Client: The target is large ribosomal subunit protein eL22z: MSRGGAAVAKGKKKGVSFTIDCSKPVDDKIMEIASLEKFLQERIKVGGKAGALGDSVTITREKSKITVTADGQFSKRYLKYLTKKYLKKHNVRDWLRVIAANKDRNLYELRYFNIAENEGEEED

The starting nanobody, numbered sequentially along the chain, is: QVQLVESGGALVQPGGSLRLSCAASGFTISRGLFRWYRQAPGKEREWVAGMLVAIDRPSYEDSVKGRFTISRDDARNTVYLQMNSLKPEDTAVYYCNVLVGGEYWGQGTQVTVSS

Predicted starting complex, target first:
């Protein structure tokens, strides 16, 4: 039994990760996941500079999900904002909403808009 | 292979109507997002209308709402754009577009609204 008891240096809080599940529009063939990944690589700002992710922001893709991992200033709301801009750029915003998953605070889902629940002039 | 062929473009007077057709081949229109775009001389191509087939739901650019209607006929594998109350500013080449595992464009059809 080895007990290499090295003192653990005080570390900063680990980075945050947020995931966008794009399964619905990808399965319906109206969205390519690589297109969203590229958009995020180009538009996420680090230190006020878009597209300069370095080692501060990592974007990974698994099937129809994209995960953004950041060790600095990066909010779930910022990810939602950028994702909405992507949907608008590609003229799909009228059909797709970015919805927080009910059991996972770090997960968004792209869902089709349910008109029965009109939230007015929402800006979310 | 996926192909889209537009037809129905014509010269019409202001206030007139036209129906554009977009005949699809190489796939069935049971899936995808169908869109109409237009490009006026010297301008960028702009989105006009779309139909998400999965939920059978259209959407329109503000300047054409109430005047244009997108629809489809699955038996003929064809998408339509009914254009009413046409104005000179509707003059453009109209393109059919579909997202269905990729993005595909037709060759365009000319609509001219002029007296």

Consultant: Every structure and outcome here comes from computational prediction rather than measurement.

Client: What happens with L33S/L52F?

Consultant: Both binder leucines rest against target Ile30 and Trp95, with Leu33 also reaching target Val92 and Leu52 target Tyr112. Predicted binding is much weaker, and no reliable complex emerges. A small polar serine and a bulkier ring may fit this hydrophobic patch poorly, though their effects cannot be separated.

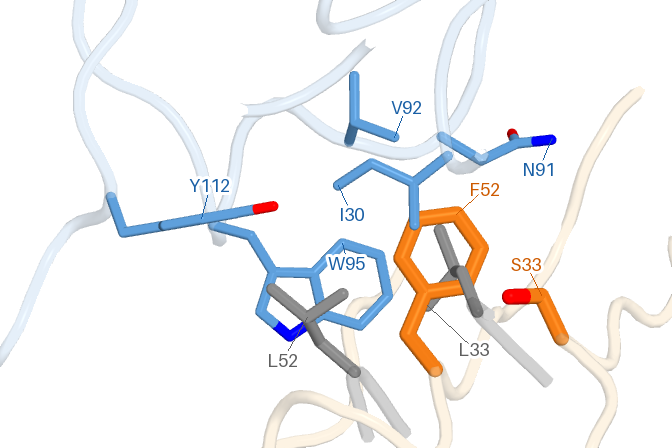
L33S/L52F is shown by target Ile30, Val92, Trp95 and Tyr112, with old side chains gray, new ones orange and target residues blue. Dashes in these pictures mark polar contacts in a single prediction; a bond that most other predictions lack is treated as absent in the text.

Client: How about A54I/V100S on the starting sequence?

Consultant: Binder Ala54 lies against target Tyr112, while binder Val100 grazes target Lys29. This candidate is predicted to bind more tightly and becomes the parent sequence, the base for further mutations. Both positions keep their partners. The larger isoleucine plausibly covers more of the tyrosine ring, but the serine could also contribute.

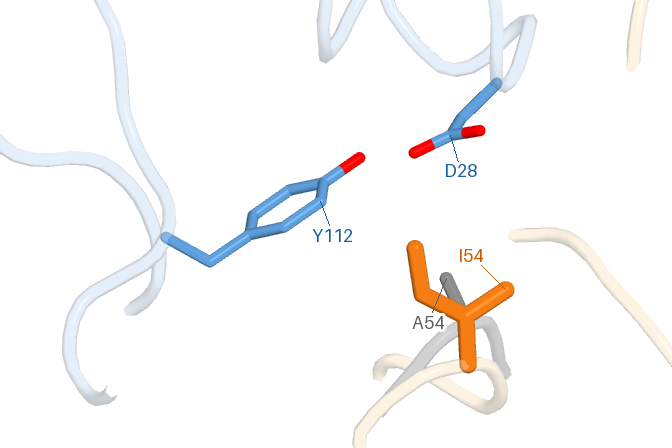
A54I is shown with target Asp28 and Tyr112.

Client: What does F34Y/L99R do?

Consultant: Binder Phe34 has no consistent partner, and Leu99, in the CDR3 loop, leans on target Ile30. Predicted binding is weaker. Tyr34 makes no lasting contact either, and Arg99 still meets Ile30. Placing a charge against that nonpolar side chain is a possible cost, as is disturbing the nanobody itself at position 34.

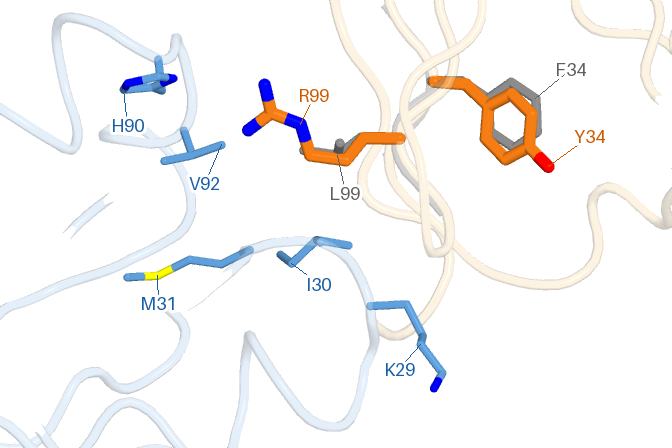
F34Y/L99R appears with target Lys29, Ile30, His90 and Val92.

Client: And the combination I55T/P58T/L99R?

Consultant: Binder Ile55 contacts target Tyr112, Pro58 skims target Trp95, and Leu99 meets target Ile30. The candidate is predicted to bind far more weakly. It cannot be placed on the target with confidence, so its contacts are unknown. Arg99 now appears in two weaker candidates, which casts suspicion on it without isolating it.

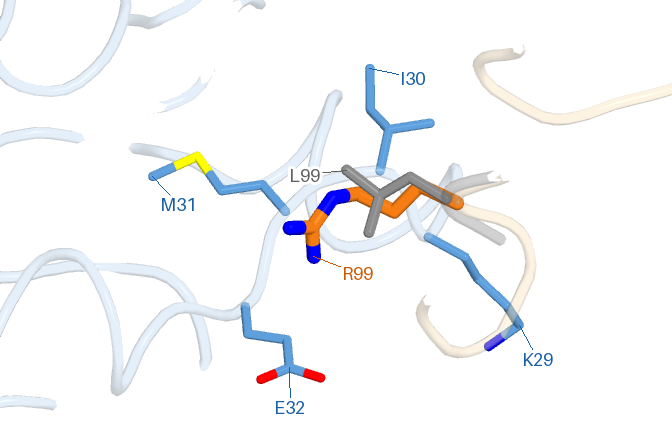
L99R is overlaid on the earlier design's pose, near target Lys29, Ile30, Met31 and Glu32.

Client: Where does L52A/S59D lead?

Consultant: In the binder's CDR2, Leu52 nestles among target Ile30, Trp95 and Tyr112. Ser59 lies against target Asp94 and Trp95, hydrogen bonding to the aspartate. Predicted binding is much weaker, with no dependable arrangement. Alanine probably leaves a hydrophobic gap, and Asp59 would face another negative charge; either could be enough.

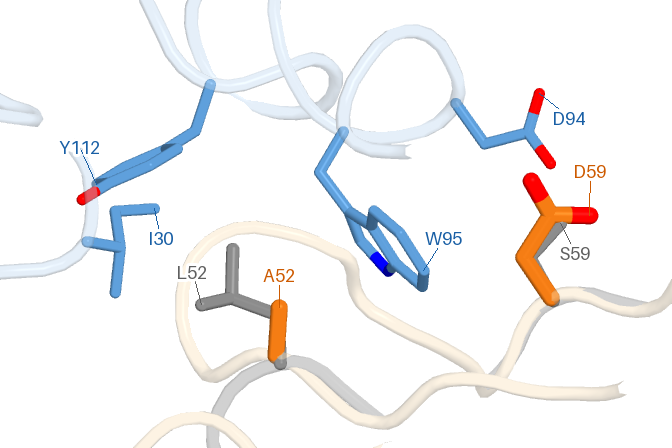
L52A/S59D is laid onto the earlier design's pose beside target Ile30, Asp94, Trp95 and Tyr112.

Client: What about replacing two glycines, G50V/G101E?

Consultant: Binder Gly50 lightly touches target Trp95, and Gly101 shares a backbone hydrogen bond with target Lys29. The pair gives far weaker predicted binding and no trustworthy complex. Although glutamate could in principle attract the lysine, one or both sites may depend on glycine's small size or backbone freedom.

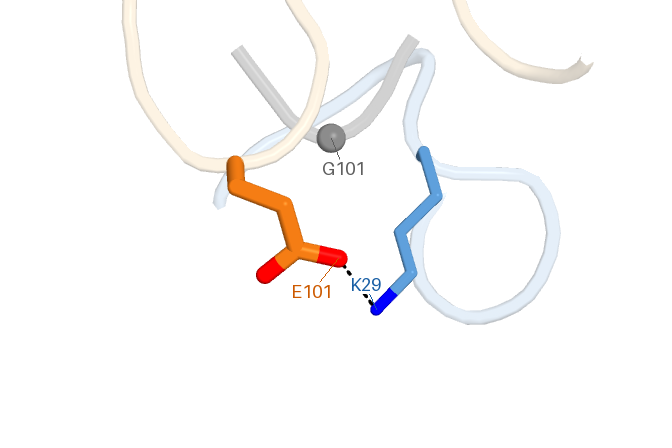
G101E is drawn with target Lys29.

Client: How does I55T/P58T/S100W fare?

Consultant: Binder Ile55 rests on target Tyr112, while Pro58 and Ser100 only brush target Trp95 and Lys29, respectively. Predicted binding is stronger, making this the parent sequence. Trp100 now lies against Lys29, whereas Thr55 just grazes Tyr112 and Thr58 grazes Trp95. The broad indole ring may help by covering the lysine's hydrocarbon stem. The threonines, seen earlier with L99R, are evidently acceptable in this company.

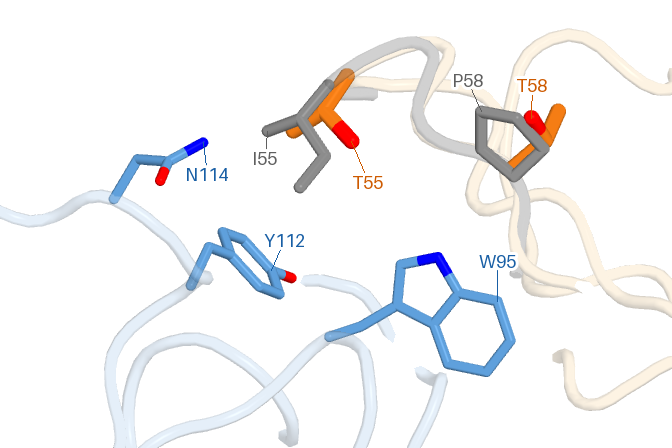
I55T/P58T is shown near target Trp95, Tyr112 and Asn114.

Client: What follows from T55L/S59A?

Consultant: Binder Thr55 is at the fringe of target Tyr112, and Ser59 hydrogen bonds to target Asp94. This candidate is predicted to bind more weakly. Leu55 settles against the tyrosine, and Ala59 stays against target Asp94 and Trp95 but cannot make the hydrogen bond. Losing the hydroxyl likely outweighs any added packing.

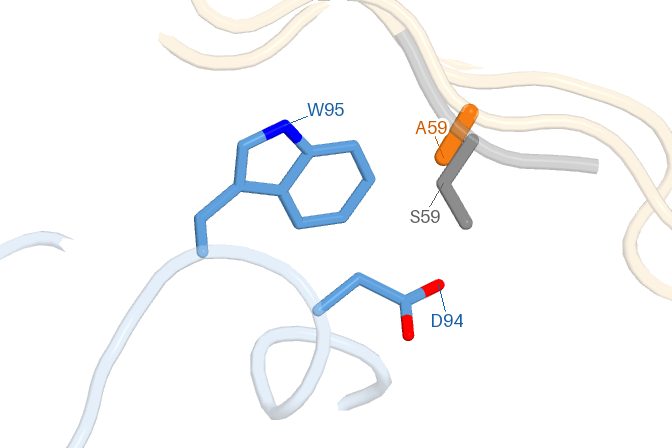
S59A appears beside target Asp94 and Trp95.

Client: And L52Y/I54L/W100I?

Consultant: Binder Leu52 sits among target Ile30, Trp95 and Tyr112, Ile54 contacts target Asp28 and Tyr112, and Trp100 covers target Lys29. Predicted binding is much weaker, without a credible bound position. Tyrosine may be too large or polar for the leucine's site, though the other mutations also reshape contacting side chains.

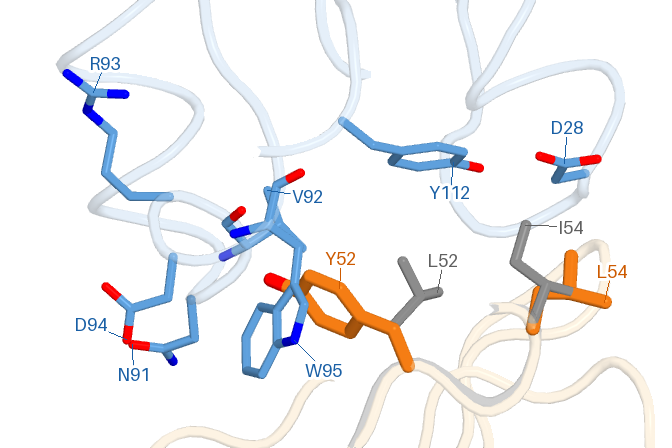
L52Y/I54L is superimposed on the earlier design's pose, with target Asp28, Val92, Trp95 and Tyr112.

Client: What is the effect of R31E/D56G?

Consultant: Neither binder residue has a steady partner in the parent sequence, although in the starting design Arg31 hydrogen bonds to the backbone of target Asp27 and sits near target Lys29. The candidate is predicted to bind more tightly and takes over as the parent sequence. Neither new residue makes a lasting contact, and binder Ile54 loses touch with target Asp28, so the contacts do not explain the gain. Less repulsion near Lys29 is one possibility.

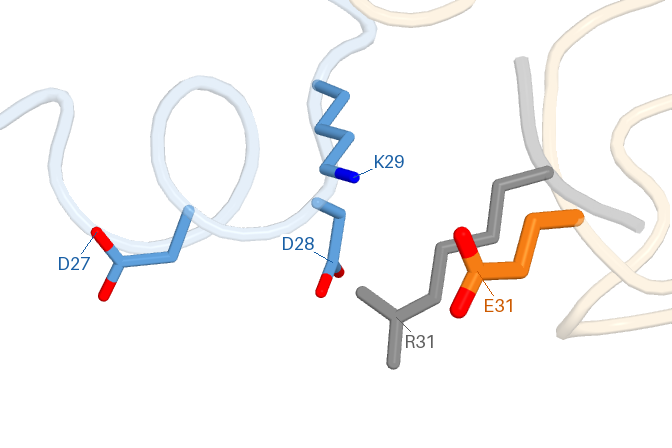
R31E is shown with target Asp27, Asp28 and Lys29.

Client: What if T58P/W100V restores two starting residues?

Consultant: Binder Thr58 skims target Trp95, and Trp100 lies along target Lys29. Predicted binding is weaker. Pro58 has no stable contact and Val100 hardly reaches the lysine, although binder Glu31 gains a salt bridge to it. This fits a benefit from the large ring at 100, without excluding a role for position 58.

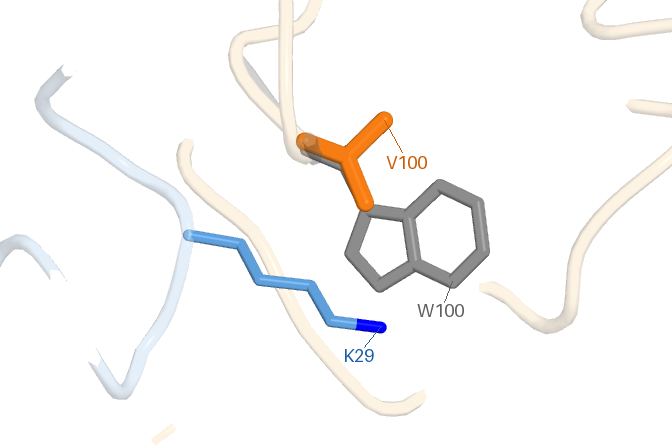
W100V is drawn beside target Lys29.

Client: How about R35Q/R57K/L99M?

Consultant: Binder Arg35 hydrogen bonds to the backbone of target His90, and Leu99 contacts target Ile30. Binder Arg57 bonds to the backbone of target Asp94, uses its own backbone to bond to target Trp95, and lies against Trp95 and neighboring Phe113. The candidate is predicted to bind far more weakly.

Gln35 bonds instead to target Trp95 and the Asn91 backbone, and Met99 adds target Val92, but Lys57 only brushes target Trp95 and Asn114. Binder Trp47 also leaves target Asn91 and Trp95, and Ser59 loses its bond to Asp94. Lysine probably cannot replace arginine's flat, hydrogen bonding guanidinium group, though all three mutations may contribute.

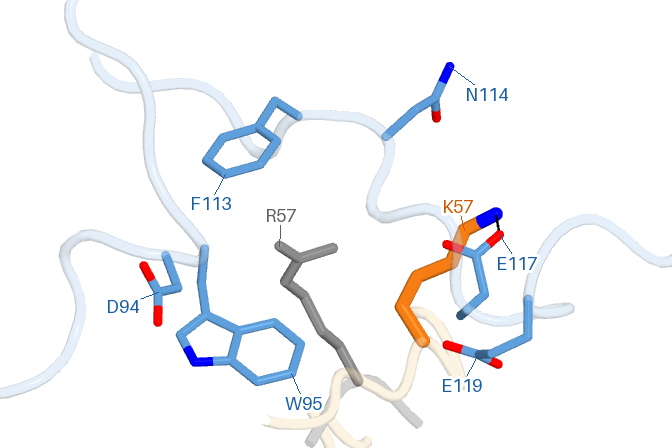
R57K appears with target Asp94, Trp95, Phe113 and Asn114.

Client: What comes of L99Y/G101S?

Consultant: Binder Leu99 touches target Ile30, and Gly101 pairs its backbone with that of target Lys29. Here predicted binding is weaker. Ser101 preserves that bond and Tyr99 reaches both target Ile30 and Met31, but binder Trp47 loses contact with target Trp95. The added bulk may shift how the nanobody sits.

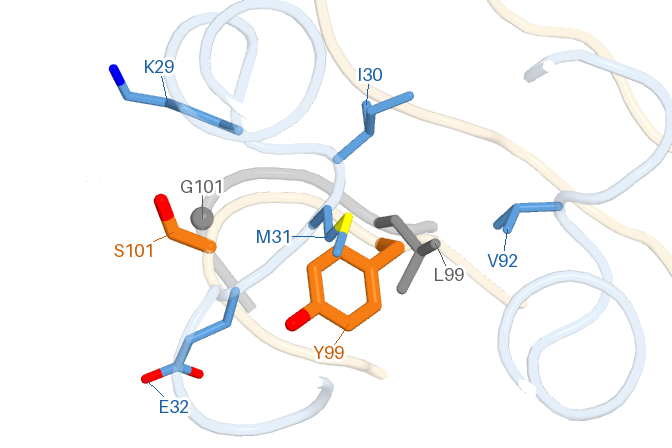
L99Y/G101S is shown by target Lys29, Ile30 and Met31.

Client: And E31L/L33Y/R57K?

Consultant: Binder Glu31 has no regular partner, Leu33 contacts target Ile30, Val92 and Trp95, and Arg57 engages target Asp94, Trp95 and Phe113. Much weaker binding is predicted.

Leu31 meets target Asp28 and Lys29, which also gain backbone bonds to binder Gly32 and Trp100, respectively. Tyr33 keeps the leucine's partners and adds hydrogen bonds to target Trp95 and the Asn91 backbone. However, Lys57 retains only packing against Trp95, and binder Trp47, Thr55 and Ser59 lose their packing against target Trp95, Tyr112 and Asp94, respectively. The new contacts apparently cannot compensate for a loosened CDR2.

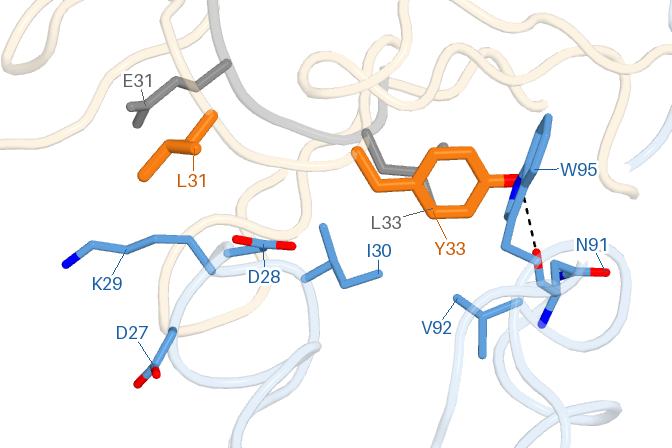
E31L/L33Y is drawn with target Asp28, Lys29, Ile30, Asn91 and Trp95.

Client: What does L52Y/L99E give?

Consultant: Both binder leucines touch target Ile30, and Leu52 also meets target Trp95 and Tyr112. The candidate is predicted to bind much more weakly, and its placement is unresolved. A hydroxyl-bearing ring and a carboxylate are probably poor partners for this nonpolar surface.

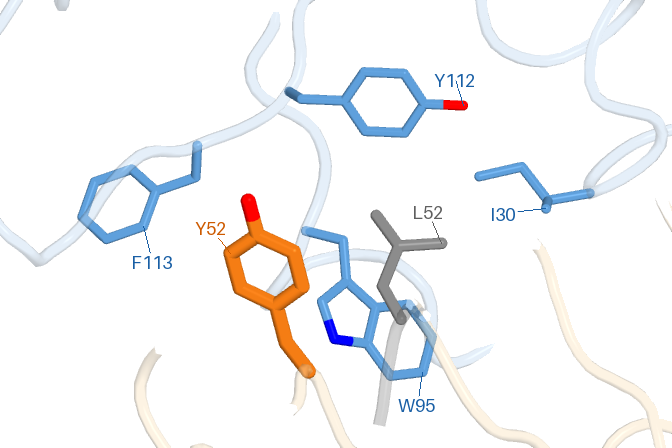
L52Y appears among target Ile30, Trp95, Tyr112 and Phe113.

Client: How does L52F/R57G compare?

Consultant: Binder Leu52 bridges target Ile30, Trp95 and Tyr112, while Arg57 holds target Asp94, Trp95 and Phe113. Predicted binding is far weaker. Phe52 keeps the leucine's partners and binder Ile54 regains target Asp28, but Gly57 loses the hydrogen bonds and merely skims target Trp95 and Asn114. Removing arginine looks the likelier cause, although retained contacts do not prove phenylalanine harmless.

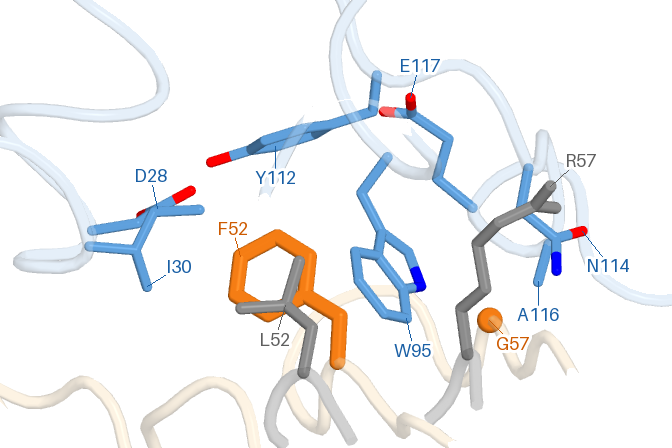
L52F/R57G is shown with target Ile30, Trp95, Tyr112 and Asn114.

Client: What about L52P/G102A?

Consultant: Binder Leu52 occupies that same hydrophobic patch, and Gly102 lightly touches target Lys29 and Glu32. This pair is predicted to bind far more weakly, with no convincing complex. Proline could both remove packing and distort the CDR2 backbone; the alanine's share is unknown.

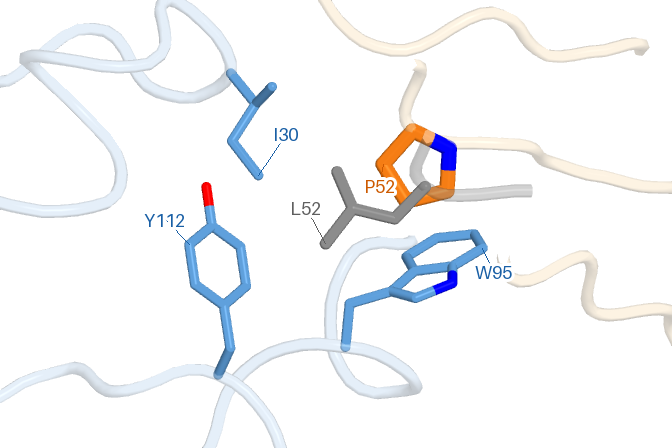
L52P is drawn near target Ile30, Trp95 and Tyr112.

Client: And G50A/T58S?

Consultant: Binder Gly50 and Thr58 each make glancing contact with target Trp95. Predicted binding is much weaker, and the bound arrangement is uncertain. Together with the earlier valine, this suggests that even a methyl group at 50 may crowd the tryptophan, though neither mutation appears alone.

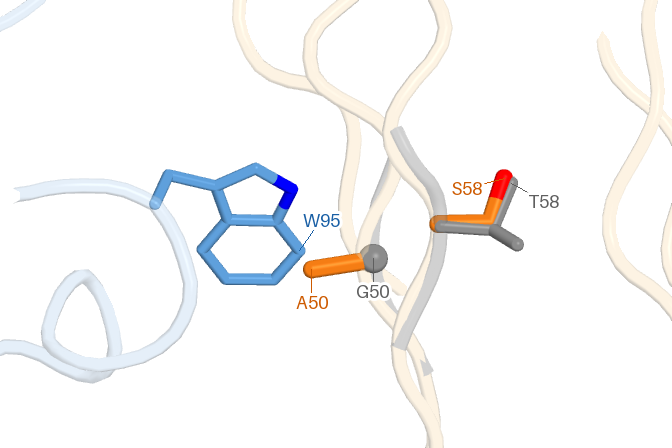
G50A/T58S is overlaid on the earlier design's pose beside target Trp95.

Client: Which candidate is best overall?

Consultant: It is the parent sequence formed by adding R31E/D56G, which differs from the start by R31E/A54I/I55T/D56G/P58T/V100W. Its predicted binding is much stronger than the starting design's, with moderate confidence in the modelled interface. Its sequence is: QVQLVESGGALVQPGGSLRLSCAASGFTISEGLFRWYRQAPGKEREWVAGMLVITGRTSYEDSVKGRFTISRDDARNTVYLQMNSLKPEDTAVYYCNVLWGGEYWGQGTQVTVSS

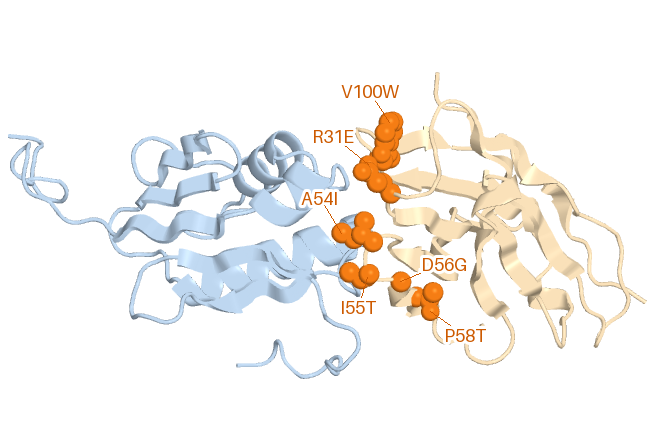
The whole final complex shows the target in pale blue and the binder in pale orange, with side chains that differ from the start as orange spheres.

Client: What does this target want from a binder?

Consultant: The predictions favor medium-sized hydrophobic side chains over target Ile30, Val92, Trp95 and Tyr112, supplied by binder Leu33, Leu52, Ile54 and Leu99, with Thr55 also against the tyrosine. Beside these, they favor arginine at binder 57 to engage target Asp94, Trp95 and Phe113, and serine's small hydroxyl-bearing side chain at 59 to bond to Asp94. Binder Arg35 holds the backbone of target His90, while framework Tyr37 and Trp47 meet target Asn91. Target Lys29 is best served by a broad ring at binder 100 and the backbone of Gly101.

Because the mutations come in groups, individual preferences remain inferences. Still, the predictions argue against enlarging binder Gly50, replacing Leu52 or Arg57, putting a charge at 99, or swapping Ser59 for alanine or aspartate. They favor preserving the network around target Trp95 over gaining new contacts at its expense.